The target is an FeS cluster biogenesis domain-containing protein from Lactobacillaceae: MLNLHVTPSMQQLMADKRLSDRPLLLITDDGGGRYSLSGGACTIGAKFSLIVLTAPDARYPLSIQNDADWSLKTSDYDAAFMGPGLVLDYKNHQIQLRDNAGLLDSAVEIADGAAVLAAFNQGIVAKGESC

The starting binder is an antibody Fv, numbered sequentially along each chain: VH: EVQLVESGGGLVQPGRSLRLSCTASGFSISSGLMSWVRQAPGKGLEWVAEIQNKANNYHTEYAESVKGRFTISRDDSKSIVYLQMNSLRTEDTALYYCTRPAKRLSENGNTPFYYMIVWGKGTTVTVSS VL: DIQMTQSPSSVSASVGDRVTITCRASQSIDKYVNWYQQKPGKAPKLLIYAANNLQSGVPSRFSGSGSGTDFTLTISSLQPEDFASYFCQQGYTAPLTFGGGTKVEME

Backbone model:
Amino acid sequence: MLNLHVTPSMQQLMADKRLSDRPLLLITDDGGGRYSLSGGACTIGAKFSLIVLTAPDARYPLSIQNDADWSLKTSDYDAAFMGPGLVLDYKNHQIQLRDNAGLLDSAVEIADGAAVLAAFNQGIVAKGESC
Amino acid sequence: EVQLVESGGGLVQPGRSLRLSCTASGFSISSGLMSWVRQAPGKGLEWVAEIQNKANNYHTEYAESVKGRFTISRDDSKSIVYLQMNSLRTEDTALYYCTRPAKRLSENGNTPFYYMIVWGKGTTVTVSS
Amino acid sequence: DIQMTQSPSSVSASVGDRVTITCRASQSIDKYVNWYQQKPGKAPKLLIYAANNLQSGVPSRFSGSGSGTDFTLTISSLQPEDFASYFCQQGYTAPLTFGGGTKVEME
């Protein structure tokens, strides 16, 4: 069972963006799936994304327990990259994800799931990244 | 479903060559490094080779036991990793696993470390006269 | 290259026993040891990474400890599905190297 501590600054960031009540995914871009921002090709090391959905996605059934009362889910594949002691923290204008073994990503991206899916279905990168 | 599926193993004579393929499905290999690990019959695990992603210039590393004889390569557009095995020896007889390592950073962000999180079923290579 | 010396090579145990497996690195690897379980005819499965971090879906009866050169894997109360081979692996620097393995078998 995954358990995420969301720091007060990170909770405030999501509240300021009015995203706290949306269905959310925490996923790795490493898998290159339908919500991958870059298709995985342009990253050095592991990258994670916080995906904002309009409705829950049955392909991501694994709940992440959290102290921000977010509806947060992932998949078994993505969960394999996350360990005990997960912390999501907003500091220095960057979103950091870590676990007890160390840093997972120092620049987690927030993205709109519908926009990412639309780009994916057209065969383009949602954020315009290329490499 | 996340899978790695190896193919291309078989029985060959010493001195011959084989090419192994590893096809990934349910995820893209392009973001991460890929590796091969082998296990001789009744023995332990031996890391064989790795290849980095494009962002790390496809850098390769090899175990000393295979250096100069084996070549790892990848085709990210097809989600395939290859292991070209030349000048095979009887001691190369093993079950060959394709793996996806996780690359992690230490708490201070300066030191990478690795573990294998996805493993294929393996393909058997037997080198015998 | 960093050698990983694993002991014992085998242990006979009964369901409910506490089993401890050790692994020693030939030089300091900080906490960057990983532990795998392998059942006959199957690929290895990650149990623990970075010495003491339990992989998702692994039962809490598995635990790891150590730093520097000396590491342990402990099964607090052996279950029937835990009869398998166990391998340590250093994840600190290439070439990534494995211990020789420990076979845990039914007494």

The site comprises a target helix bearing Tyr77, Ala80 and Phe81, together with loops around Asp30, Ile44, Gly83 and Asp99 to Leu104. All complexes described here are computed models, and the outcomes are predicted from them rather than measured. Each variant is compared with its parent, the best design up to that point.

The first variant combines heavy L105P, heavy N110G and light N53I. Heavy Leu105 packs against target Leu103 and shares a backbone hydrogen bond with it, heavy Asn110 has no consistent contact, and light Asn53 rests on target Asn100 and Ala101. Predicted binding is weaker. No reliable complex emerges; proline's lack of an amide hydrogen may matter, but the edits are not separated here.

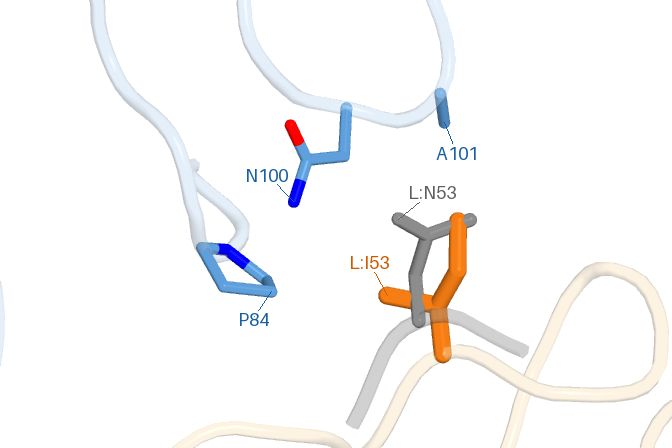
Light N53I near target Asn100 and Ala101, with the old side chain gray, the new one orange and target residues blue. In every panel, a dashed line is a polar contact in that particular model; the text counts only contacts that most of the models share.

Light K31R replaces a lysine that grazes target Asn100 and Ala101. The edit is predicted to be about neutral, and the parent stays. Arginine hydrogen-bonds to the target Ala101 backbone, while heavy Ser31 loses its contacts with target Gly40, so gains and losses may cancel.

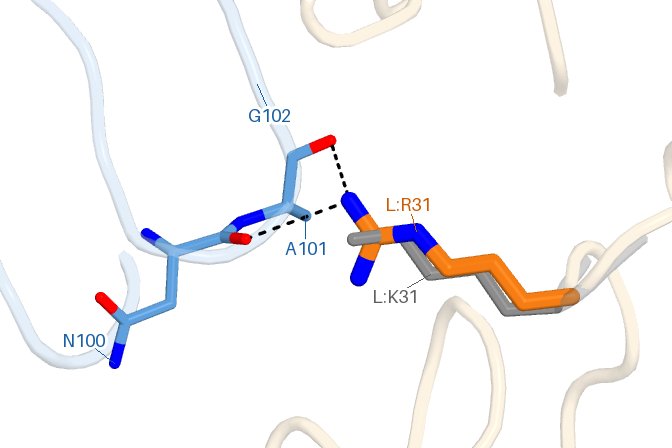
Light K31R beside target Asn100, Ala101 and Gly102.

Heavy E107Q alters a glutamate in marginal contact with target Asn100, Gly102 and Leu103. Predicted binding is improved, and this variant becomes the parent. Glutamine hydrogen-bonds to target Arg98 and the backbones of Asp99 and Asn100, and lies against Gly102. The amide probably suits this loop because it can donate hydrogen bonds and brings no negative charge near Asp99.

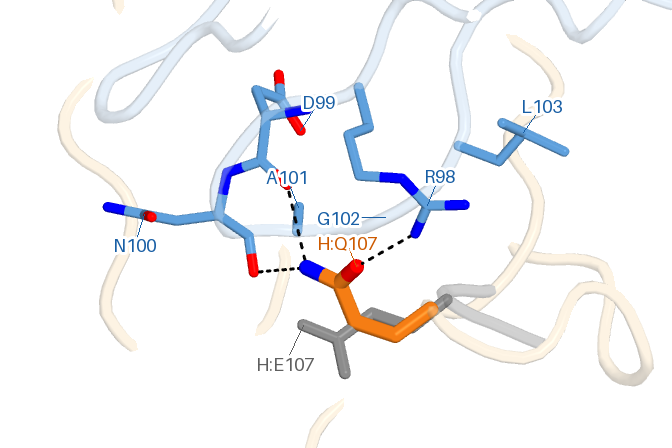
Heavy E107Q with the target loop from Arg98 to Leu103.

Light N53I is next made alone, at an asparagine resting on target Ala101. The modelled interaction gets much weaker, with no dependable placement of the antibody. The lone packing contact does not explain so large an effect, though a branched, nonpolar side chain may fit poorly here. This edit could also have contributed to the first variant's decline.

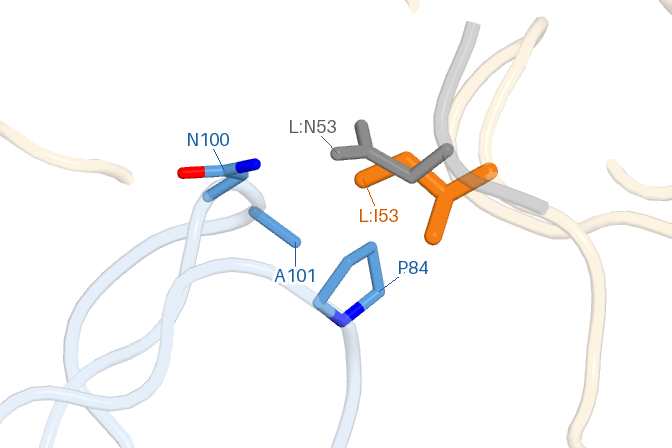
Light N53I with target Pro84, Asn100 and Ala101.

Heavy S30E, S31M and N56Y are introduced together. Heavy Ser30 hydrogen-bonds to the target Gly39 backbone and touches Ala41, heavy Ser31 hydrogen-bonds to target Asp30 and Gly40, and heavy Asn56 brushes target Ile44. Predicted binding is greatly reduced, and the complex is too uncertain to assign contacts. Larger side chains may crowd the target loops, although no single edit can be blamed.

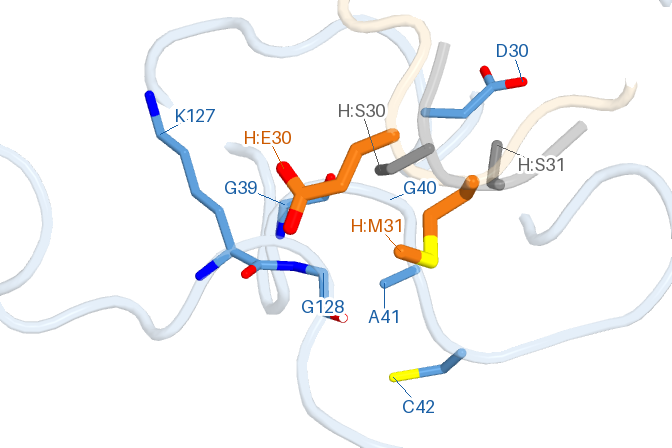
Heavy S31M and S30E, overlaid on the parent's pose, near target Asp30, Gly39, Gly40 and Ala41.

Heavy Y115R changes a CDR-H3 tyrosine with no persistent target contact. It is predicted to be strongly deleterious and yields no reliable pose. Direct contacts cannot account for this; the ring may support the loop's shape or the pairing of the heavy and light chains.

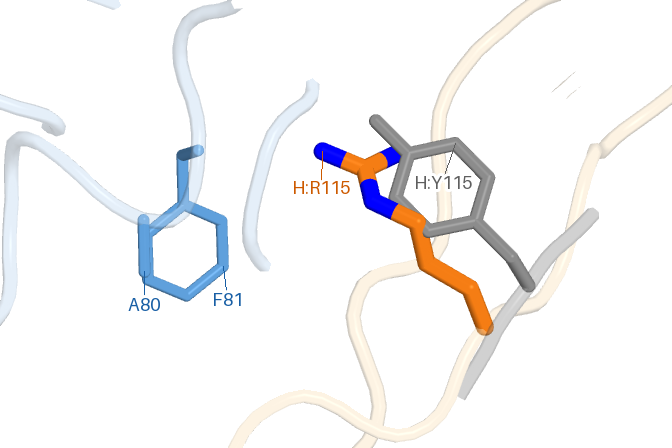
Heavy Y115R with target Ala80 and Phe81.

Another variant joins heavy S31K to light D30N and L96F. Heavy Ser31 engages target Asp30 and Gly40, whereas neither light residue has a regular partner on the target. Predicted binding is stronger, and all three edits are carried forward. Heavy Lys31 lies against target Asp29 and Asp30 and hydrogen-bonds to the Gly39 and Gly40 backbones, while the edited light residues still make no lasting contact. Elsewhere, heavy Val118 meets target Tyr77, heavy Leu105 leaves target Leu103, and heavy Gln107 releases target Arg98. Lysine plausibly complements this acidic patch, but its contribution is not isolated.

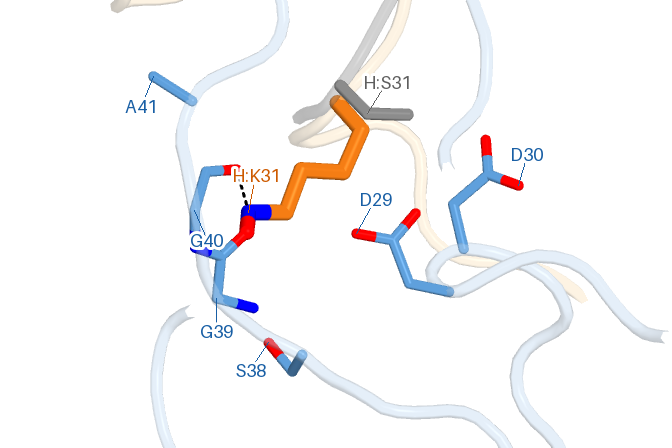
Heavy S31K among target Asp29, Asp30, Gly39 and Gly40.

Heavy R100V, K103V and S106N all fall in CDR-H3. Heavy Arg100 forms a salt bridge with target Asp30 and touches Phe81, heavy Lys103 lies on target Ile44, and heavy Ser106 skims target Ala101 to Leu103. Predicted binding is much weaker. Both valines make only glancing contact, and light Tyr49 loses its bond to target Asp99, although heavy Asn106 gains a backbone hydrogen bond with target Leu103. The missing salt bridge is one likely contributor.

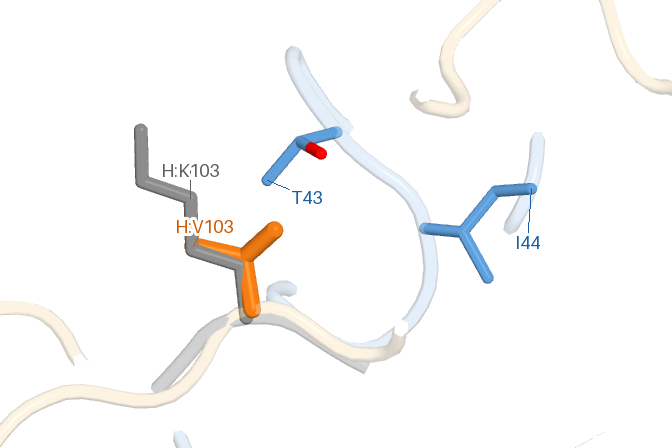
Heavy K103V beside target Thr43 and Ile44.

Heavy L105Q replaces a leucine that now sits against target Ile44. The edit is predicted to be beneficial and joins the parent. Glutamine keeps that packing, and heavy Gln107 loses its packing against target Gly102. These contacts leave the gain unexplained, though a polar tip may better suit a partly exposed position.

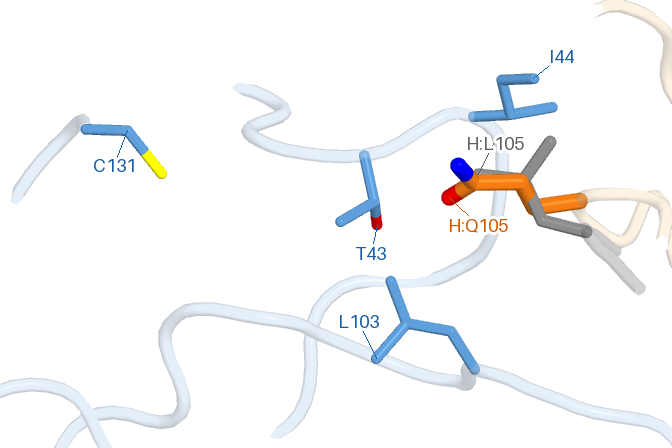
Heavy L105Q with target Thr43, Ile44 and Leu103.

Heavy A102W and K103W are combined with light Q55M. Heavy Ala102 and Lys103 touch target Phe81 and Ile44 respectively, and light Gln55 hydrogen-bonds to the target Ala80 backbone. The modelled interaction gets far weaker. Heavy Trp102 reaches target Ala46, Phe81 and Leu104, but heavy Trp103 scarcely engages and light Met55 offers packing in place of the hydrogen bond. The antibody shifts, parting heavy Ser28 from target Asp30, which suggests that the added bulk disturbs the wider fit.

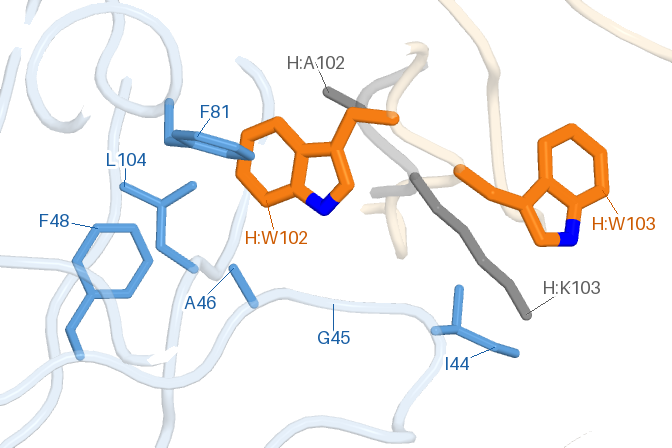
Heavy A102W and K103W near target Ile44, Ala46, Phe81 and Leu104.

Heavy V118I enlarges a valine lying against target Tyr77 by one carbon. Predicted binding is sharply reduced. Isoleucine retains the contact, but heavy Ser28 loses target Asp30 and heavy Ala102 loses target Phe81. Even this small addition may displace other parts of the interface.

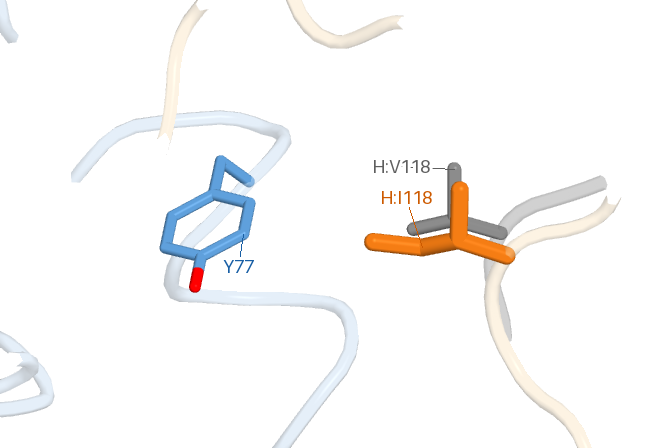
Heavy V118I beside target Tyr77.

Light Y49D changes a framework tyrosine that hydrogen-bonds to target Asp99 and the Gly83 backbone and rests on Ala101. The edit is predicted to be highly deleterious, leaving no well-defined complex. Aspartate is probably too short to span these partners and may repel Asp99.

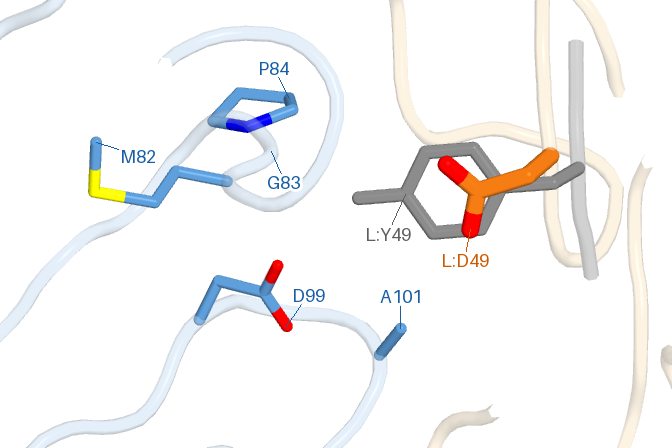
Light Y49D with target Gly83, Asp99 and Ala101.

Light Y49L is tested with light L54Y and heavy F27D. Light Tyr49 links target Gly83 and Asp99, light Leu54 grazes target Pro84, and heavy Phe27 packs against target Tyr77. Predicted binding is far weaker, and no trustworthy pose results. Leucine cannot supply tyrosine's hydrogen bonds, nor aspartate phenylalanine's aromatic surface, but any of the three edits could be responsible.

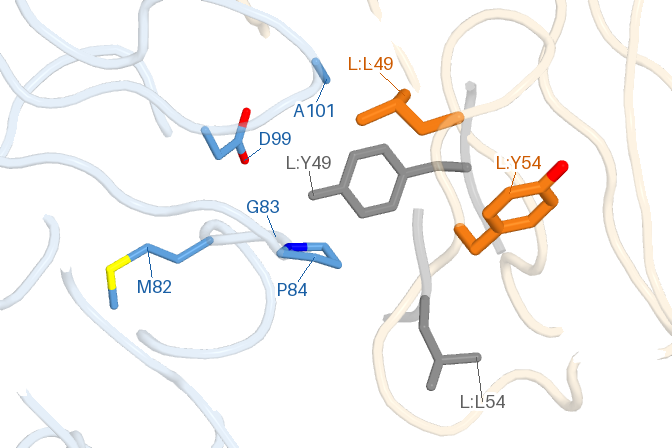
Light Y49L and L54Y near target Gly83, Pro84 and Asp99.

Heavy G32L adds a side chain to a CDR-H1 glycine in faint contact with target Asp30. The modelled interaction gets much weaker, and the antibody's position becomes uncertain. The loop may lack room for leucine or need a backbone conformation that favors glycine.

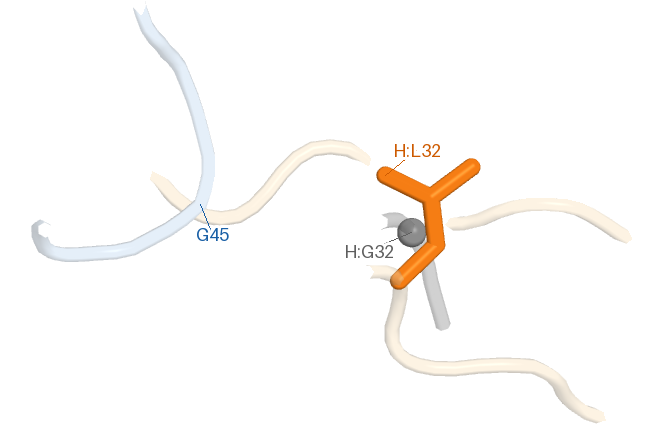
Heavy G32L with target Gly45.

The best design overall carries heavy S31K, L105Q and E107Q with light D30N and L96F: VH: EVQLVESGGGLVQPGRSLRLSCTASGFSISKGLMSWVRQAPGKGLEWVAEIQNKANNYHTEYAESVKGRFTISRDDSKSIVYLQMNSLRTEDTALYYCTRPAKRQSQNGNTPFYYMIVWGKGTTVTVSS VL: DIQMTQSPSSVSASVGDRVTITCRASQSINKYVNWYQQKPGKAPKLLIYAANNLQSGVPSRFSGSGSGTDFTLTISSLQPEDFASYFCQQGYTAPFTFGGGTKVEME

Its predicted binding is much stronger than that of the starting antibody, and its interface is modelled with moderate confidence.

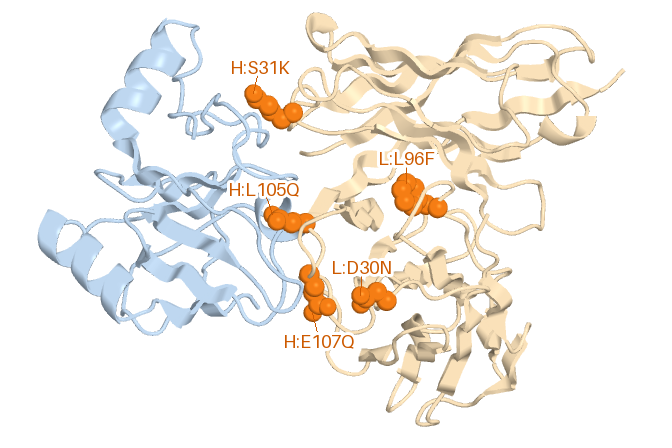
The final complex, with the target pale blue, the binder pale orange and side chains that differ from the start as orange spheres.

The predictions favor a binder that meets the target's acidic loops with basic or neutral hydrogen-bond donors: heavy Lys31 and Arg100 at target Asp30, and heavy Arg104 and light Tyr49 at target Asp99. Closely sized nonpolar residues cover the helix, with heavy Val2, Phe27 and Val118 on target Tyr77 and heavy Ala102 and Ile117 on target Phe81. Light Gln55 bonds to the target Ala80 backbone, while heavy Lys103, Gln105 and Pro112 lie against target Ile44. Single edits give the clearest support to glutamine at heavy 105 and 107, and to keeping heavy Gly32, Tyr115 and Val118 and light Tyr49 and Asn53. The predictions disfavor extra bulk at snug positions, removal of established polar contacts, and the assumption that a residue with little target contact is free to change.